# Shaping a minibinder against an acyl carrier protein

A single phenylalanine sat in the middle of the binding site, its aromatic ring surrounded by aspartates, glutamates and a few aliphatic side chains. This helical, acidic surface belonged to an acyl carrier protein from Bacillota, the target of a 92-residue minibinder. All structures and binding outcomes here came from prediction, and none was measured.

Target sequence: MMHFNDRQLDFLKAEFGKTREDVDAMSEDELLELSDACFDIELEGDIGEGSKMPDRCGIAASIVDLISTAGNEDL

Starting binder: SLSLKELLEKIKGLRKGDTLKERMKRHNIAVPMARILPALVRLAEAGESKEAMEEVLREFERFEREYGGIDEDFAETFRAIREFMRRIIAAA

The predicted pose of the binder on its target:
């Protein structure tokens, strides 16, 4: 089970309307979709376009990292 | 000659697959492939030396040696990224 911190959960609620209970119930497929969406947000900040919330992209990146393993474990 | 944005979209397209396990594996490789591009651009914009930027390219080439043979889509995408990185370095 993944342990999302309070900042990550606040982000997930604000961006996707997901509560802790929603996230705890996600399948692996749903978690991968969440990671894809968070990665899209991360990349918006990386190309210098879009986010008006400076910490938004950093929080998104941390969620991508949490859902990912370091390249190979059993995602 | 792809732009940064076009390359990032191409990399995001690598995350597809027929099974969840395949998509997860491809995602985990695509993330570092994508992250190295804006890192290099930021070095160039900061006026960092060509030697520093070439070190980023060498790190990418080591990563490419490990993962570039997965399939033709990865091989093509690694080549496109390397060409982009060389253009950025040459223009600095």
């Amino acid at each position: 089970m993944m342990h999302f911190n309070d900042r990550q959960l606040d982000f997930l609620k604000a961006e996707f309307g997901k509560t802790r209970e929603d996230v705890d119930a996600m399948s692996e497929d749903e978690l991968l979709e969440l990671s894809d969406a968070c990665f899209d947000i991360e990349l918006e900040g990386d190309i210098g376009e879009g986010s008006k919330m400076p910490d938004r992209c950093g929080i998104a990146a941390s969620i991508v990292d949490l859902i990912s393993t370091a390249g190979n474990e059993d995602l | 000659s792809l732009s940064l944005k076009e390359l990032l979209e191409k990399i995001k397209g690598l995350r597809k697959g027929d099974t969840l396990k395949e998509r997860m594996k491809r995602h985990n490789i695509a993330v570092p492939m994508a992250r190295i591009l804006p890192a290099l651009v930021r070095l160039a914009e900061a006026g960092e030396s060509k030697e520093a930027m070439e070190e980023v390219l060498r790190e990418f080439e080591r990563f490419e040696r490990e993962y570039g043979g997965i399939d033709e889509d990865f091989a093509e995408t690694f080549r496109a990224i390397r060409e982009f990185m060389r253009r950025i370095i040459a223009a600095a």

The binder presented two helices. From the first, Lys12 and Arg15 reached the target's Asp36/Asp40 pair. From the second, Val31 and Ala34 covered the target's Phe39, with Arg23 and Arg35 forming salt bridges on either side. Each candidate was built on the template, meaning the best design up to that point, and compared with it.

## Arg15→Phe and Arg23→Met

What Arg15→Phe and Arg23→Met produced was far weaker predicted binding. Arg15 had paired with the target's Asp36 and Asp40, and Arg23 with its Asp29. The candidate could not be placed reliably, so its contacts were unknown. Removing two positive charges opposite an acidic surface was the likely cause, and both arginines stayed.

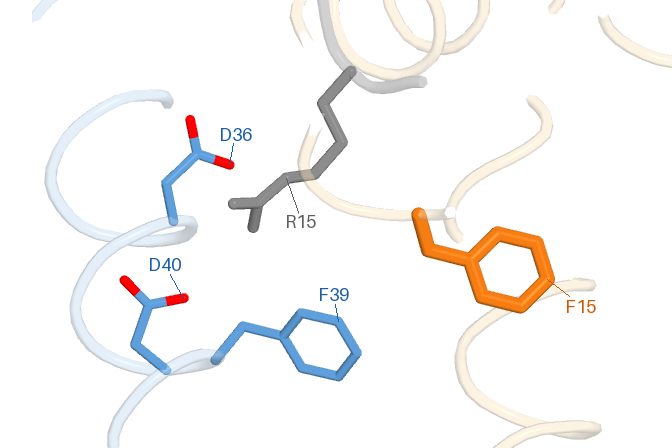
Arg15→Phe overlaid on the earlier pose, with the old side chain gray, the new one orange, and target Asp36, Phe39 and Asp40 blue. The close-ups each come from a single predicted structure, whose polar contacts are dashed; a bond that most other predictions lack is treated as absent in the text.

## Leu20→Val and Pro38→Ser

Applied to the second helix, Leu20→Val and Pro38→Ser were predicted to benefit binding. Valine kept the target's Glu28 and Asp29 but let go of Leu32. Serine donated a hydrogen bond to the target's Asp46, where proline had only rested, and may also have relieved strain in the helix. The binder's Ile11 and Arg15 meanwhile settled against Phe39. Either substitution could have been responsible, and both entered the template.

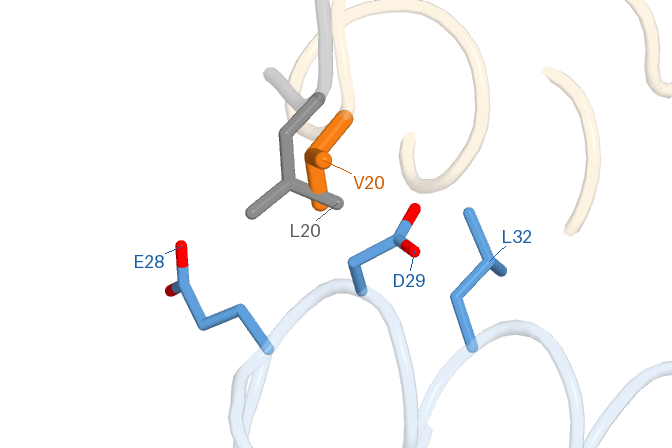
Leu20→Val beside target Glu28, Asp29 and Leu32.

## Arg15→Lys, His27→Met and Ser38→Glu

The binder was modified through Arg15→Lys, His27→Met and Ser38→Glu, and its computed affinity fell. Lysine preserved both salt bridges but lost a hydrogen bond to the target's Asp36 backbone. Methionine gave up histidine's hydrogen bonds to target Ser35 and Asp36, while glutamate brought a negative charge close to target Glu42 and Asp46. Each was a plausible liability, and none was kept.

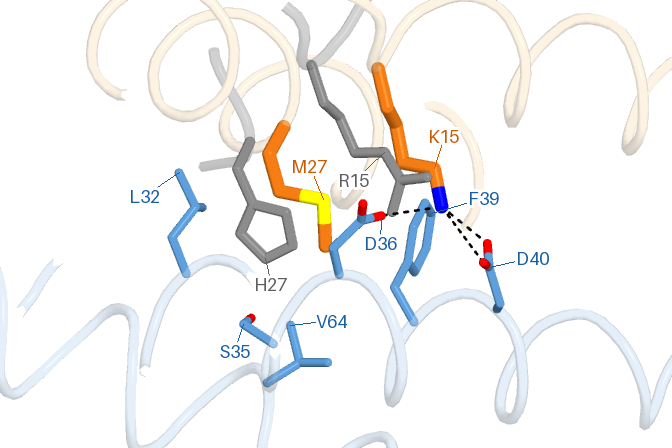
His27→Met and Arg15→Lys among target Leu32, Ser35, Asp36, Phe39 and Asp40.

## Leu4→Ile and His27→Tyr

Leu4→Ile with His27→Tyr gave weaker modelled binding, so the template stood. Isoleucine reached the target's Ile47. Tyrosine bonded to target Ser35 and touched Val64, but abandoned Asp36 and Phe39. On the binder's first helix, Ile11 and Lys12 also lost packing, which suggested that accommodating the larger ring had disturbed the wider fit.

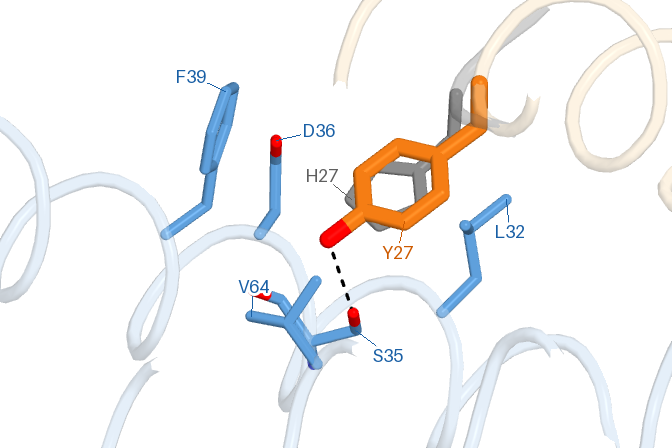
His27→Tyr with target Leu32, Ser35, Asp36, Phe39 and Val64.

## Leu8→Phe

On its own, Leu8→Phe was predicted to be beneficial. From the first helix, leucine had only grazed the target's Leu43, Asp46 and Ile47, whereas phenylalanine lay against all of them. The broader ring apparently closed a gap over this largely hydrophobic patch. Here the gain belonged to one substitution, and Phe8 was carried forward.

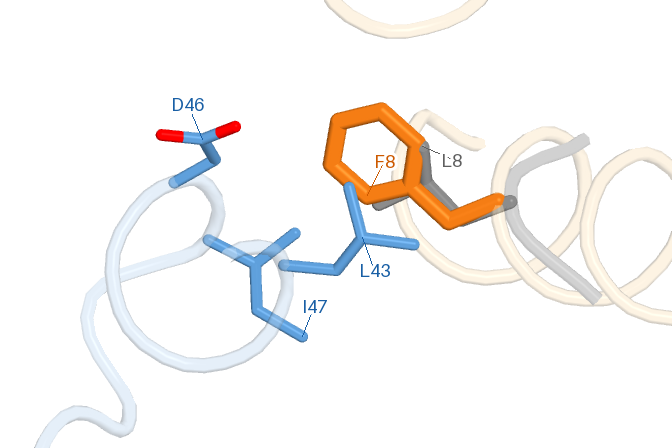
Leu8→Phe facing target Leu43, Asp46 and Ile47.

## Ile11→Val, His27→Leu and Val31→Phe

With Ile11→Val, His27→Leu and Val31→Phe, expected affinity fell sharply, and the candidate was dropped. The shorter Val11 no longer reached the target's Phe39, and Leu27 could not hydrogen-bond to its Ser35 or Asp36. Phe31 added bulk without finding new partners. The binder's Arg15 also left Phe39, so the centre of the interface had probably loosened.

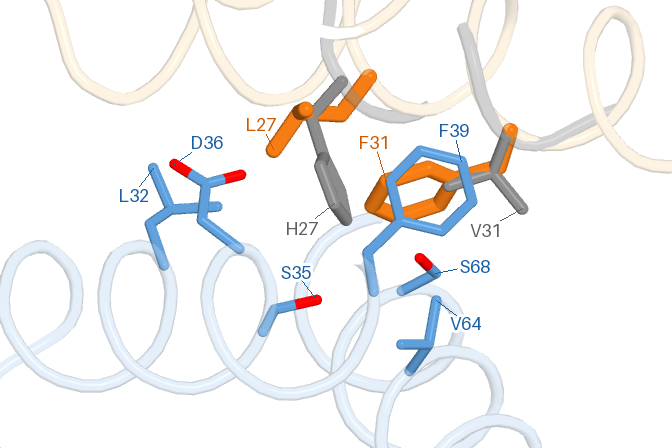
His27→Leu and Val31→Phe near target Leu32, Ser35, Asp36, Phe39 and Val64.

## Lys5→His and Val20→Thr

What Lys5→His and Val20→Thr produced was essentially unaltered predicted binding. Histidine leaned on the target's Ile47 as lysine had. Threonine retained valine's contacts and added a hydrogen bond to target Asp29, perhaps worth little at an edge where water could compete. The template did not change.

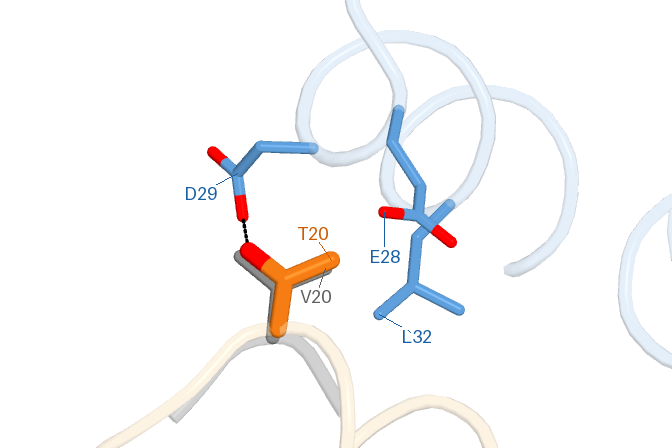
Val20→Thr beside target Glu28, Asp29 and Leu32.

## Leu4→Trp, Ile11→Ala and Val20→Leu

Applied together, Leu4→Trp, Ile11→Ala and Val20→Leu were predicted to be detrimental and were set aside. Tryptophan found only the target's Ile47, which leucine already touched, and Leu20 recovered target Leu32. Alanine, however, fell short of Phe39, and the binder's Phe8 slipped off Asp46. Extra bulk at the ends seemed a poor exchange for packing at the centre.

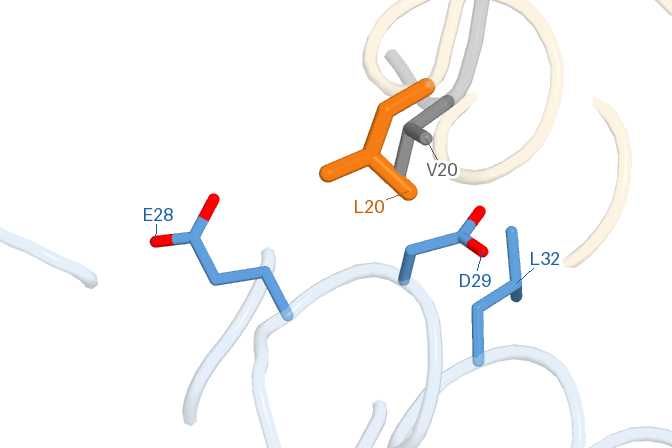
Val20→Leu with target Glu28, Asp29 and Leu32.

## Met24→Ile, Val31→Thr and Ser49→Pro

The binder was altered through Met24→Ile, Val31→Thr and Ser49→Pro, and its modelled affinity rose. On the second helix, Ile24 held the target's Leu32 and added Gly71, while Thr31 kept Phe39 but released Val64. Pro49, in a loop, had no lasting contact with the target. The binder's Arg15 shifted, exchanging its Asp40 salt bridge for a hydrogen bond to target Ser35, and Lys12 moved against Phe39 and Asp40. The contributions could not be separated, and all three joined the template.

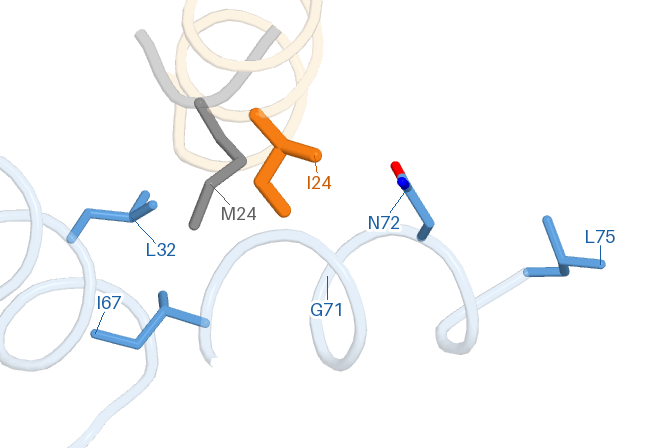
Met24→Ile among target Leu32, Ile67, Gly71, Asn72 and Leu75.

## Arg15→Met and Ala34→Tyr

Arg15→Met with Ala34→Tyr yielded much weaker computed binding. Tyrosine spread from the target's Phe39 across Glu42, Leu43 and Asp46, adding hydrogen bonds as it went. Methionine kept Phe39 but surrendered arginine's links to target Ser35 and Asp36, and other first-helix contacts disappeared. Lost charge, a wedging effect of the large ring, or both may have outweighed the new contacts. Neither substitution was retained.

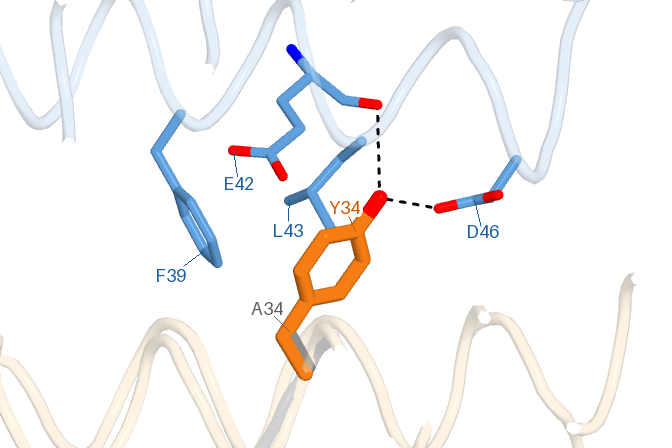
Ala34→Tyr against target Phe39, Glu42, Leu43 and Asp46.

## Lys5→Glu

Applied alone, Lys5→Glu was predicted to be neutral, and the template kept its lysine. Both side chains lay against the target's Ile47 without forming a salt bridge. This first-helix position presumably contributed through its methylene groups, which would explain why it tolerated a charge reversal as well as the earlier histidine.

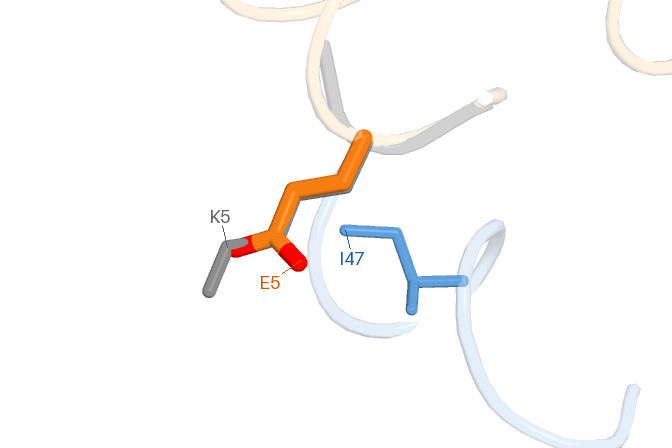
Lys5→Glu next to target Ile47.

## Val41→Ala

After Val41→Ala, expected affinity held steady. Neither residue, on the second helix, engaged the target consistently, so trimming the side chain removed little from the interface. The binder's Leu4 picked up target Ile47 without evident benefit, and valine stayed.

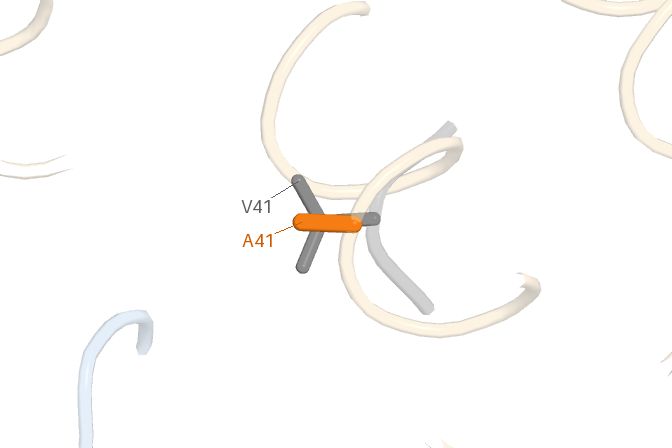
Val41→Ala, with no target residue near enough to draw.

## Thr31→His and Arg35→Lys

What Thr31→His and Arg35→Lys produced was far weaker predicted binding, and both were discarded. Arg35 had spanned the target's Glu42 and Asp65 while bonding to the Ala61 backbone. Lysine touched Phe39, but of those polar partners it kept only Glu42, probably because one ammonium group could not span them as guanidinium had. His31 remained on Phe39 and may have crowded it, since the binder's Ile11 and Lys12 both lost that ring.

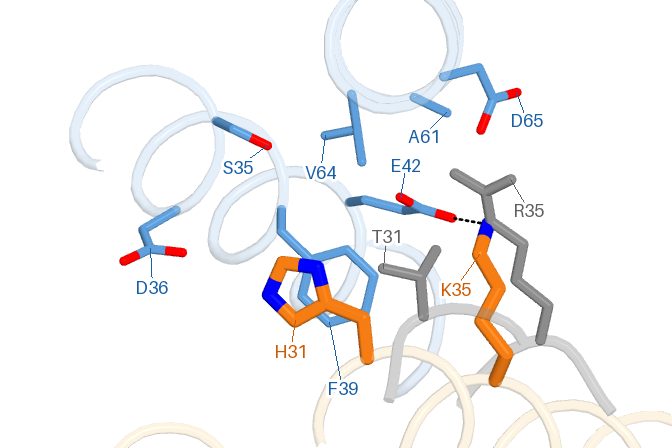
Arg35→Lys and Thr31→His with target Phe39, Glu42, Ala61, Val64 and Asp65.

## Phe8→Tyr, His27→Val and Asn28→Gln

In combination, Phe8→Tyr, His27→Val and Asn28→Gln were predicted to harm binding. Tyrosine kept phenylalanine's partners, and glutamine held the target's Asn72 while adding a bond to its Ser68 backbone. The visible loss was at Val27, which merely brushed target Ser35 where histidine had engaged Leu32 and Asp36. That made it the likeliest cause, though it was not isolated. The template was unchanged.

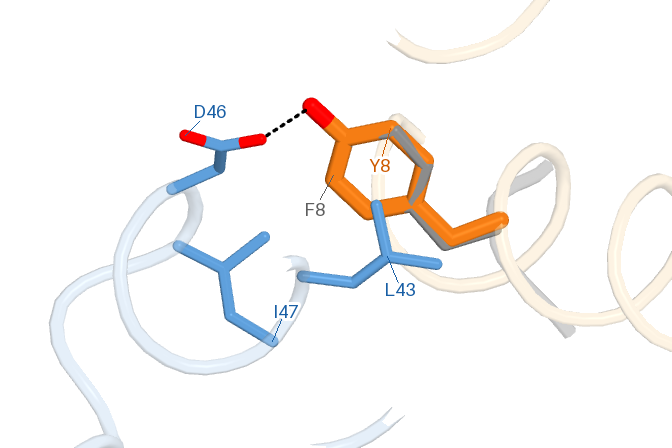
Phe8→Tyr facing target Leu43, Asp46 and Ile47.

## Ser3→Thr

The binder was modified through Ser3→Thr, and its computed affinity stayed about level. This loop position near the amino terminus made no persistent target contact with either residue, so the added methyl group apparently had nothing to act on. Serine remained.

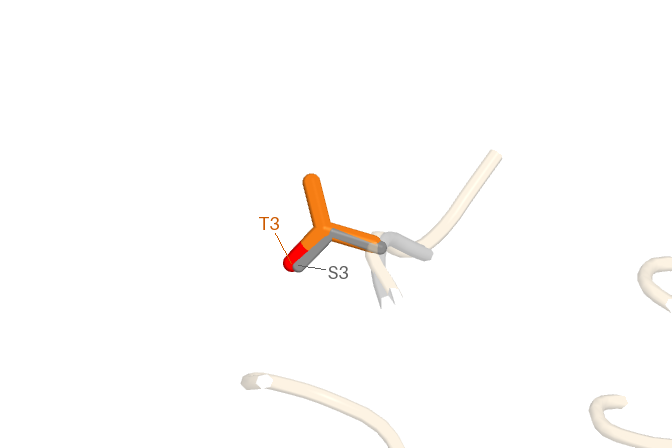
Ser3→Thr, with no target residue close enough to show.

## Lys5→Glu and Asp18→Pro

Lys5→Glu with Asp18→Pro gave tighter modelled binding, and this candidate became the template. Glu5 again rested on the target's Ile47. Since it had been neutral alone, the gain pointed to Pro18, by itself or in concert with Glu5. Neither residue at position 18 had a stable target contact, but the binder's Lys16 now paired with target Asp36, and Arg15 bonded to the Ser35 backbone. Proline may have stiffened the loop between the helices, and it also removed a negative charge.

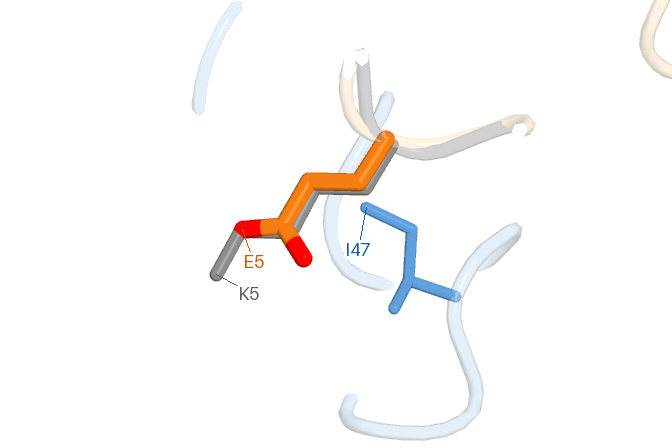
Lys5→Glu alongside target Ile47.

## Ile24→Val and Ala30→Lys

Applied to this template, Ile24→Val and Ala30→Lys were predicted to be strongly detrimental and were not adopted. Ile24 had nestled among the target's Leu32, Gly71 and Leu75, whereas valine scarcely reached Leu32. Lys30 gained target Asp36 and Phe39, but the binder's Lys12 lost both Phe39 and its Asp40 salt bridge. The new lysine may have displaced established contacts while valine left a gap.

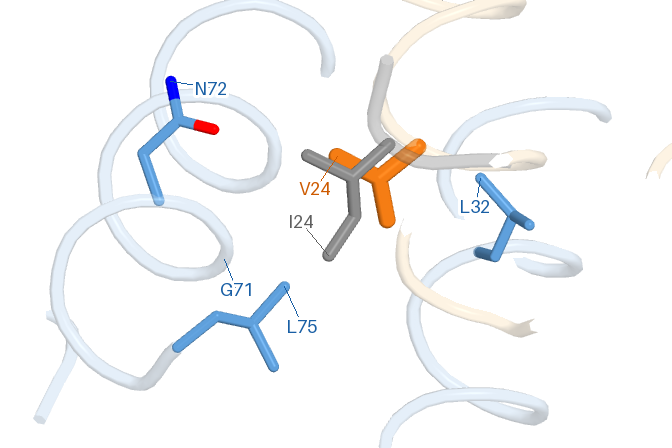
Ile24→Val near target Leu32, Gly71, Asn72 and Leu75.

## Ile11→Arg and Lys16→Arg

With Ile11→Arg and Lys16→Arg, expected affinity fell steeply, and the template stood. Ile11 had lain on the target's Phe39 and Lys16 had paired with its Asp36, but no dependable arrangement emerged for the candidate. A long, charged side chain at a hydrophobic contact seemed the more disruptive change, although there were no new contacts to confirm this.

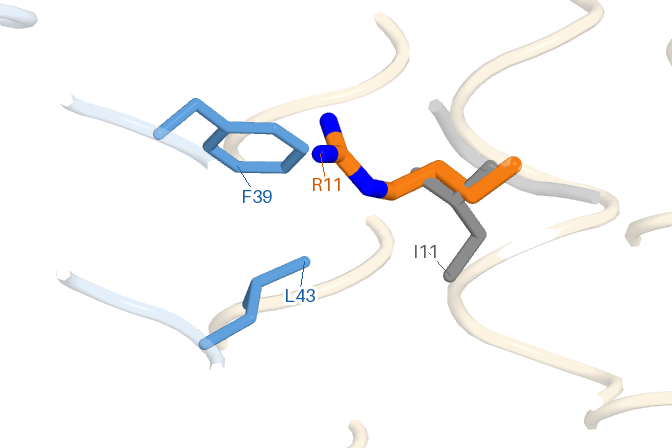
Ile11→Arg overlaid on the earlier pose, with target Phe39 and Leu43.

## The resulting binder

The best design was the candidate that introduced Lys5→Glu and Asp18→Pro. It also carried Leu8→Phe, Leu20→Val, Met24→Ile, Val31→Thr, Pro38→Ser and Ser49→Pro. Its predicted binding was far better than that of the starting binder, and its interface was modelled with confidence.

Final binder: SLSLEELFEKIKGLRKGPTVKERIKRHNIATPMARILSALVRLAEAGEPKEAMEEVLREFERFEREYGGIDEDFAETFRAIREFMRRIIAAA

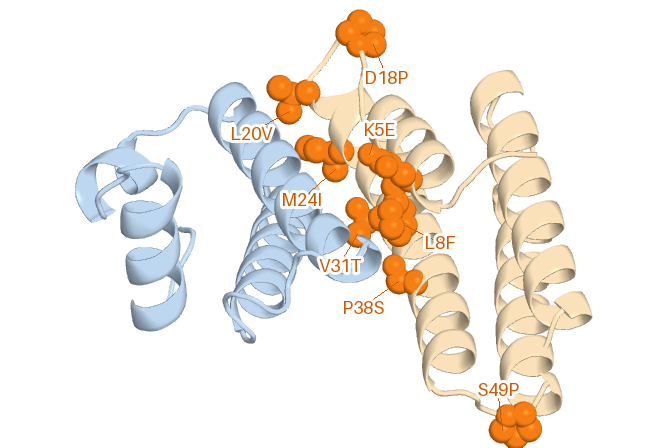
The whole final complex, with the target pale blue, the binder pale orange, and side chains that differ from the start as orange spheres.

## What this target wanted

The predictions favored surrounding the target's Phe39 with modest side chains: Ile11, Thr31 and Ala34. On either side, they favored an aromatic Phe8 over target Leu43 and Ile47, and an Ile24 long enough to reach Leu32, Gly71 and Leu75.

Around that packing, they favored well-placed cations and hydrogen-bond donors. The binder's Lys12, Arg15, Lys16 and Arg23 met the acidic stretch from target Asp29 to Asp40, and Arg35 bridged Glu42 and Asp65. The binder's His27 bonded to Asp36, Asn28 to Asn72, and Ser38 and Arg42 to Asp46. Proline suited loop position 18, while binder positions 3, 5 and 41 tolerated the changes tried.

The cautions all came from combined substitutions, so they remained inferences. The predictions disfavored candidates that replaced the binder's Ile11, Arg15, His27 or Arg35, shortened Ile24, put an acid at position 38, or added bulk at positions 30, 31 or 34. Even against so acidic a target, extra positive charge appeared useful only where it left the packing around Phe39 intact.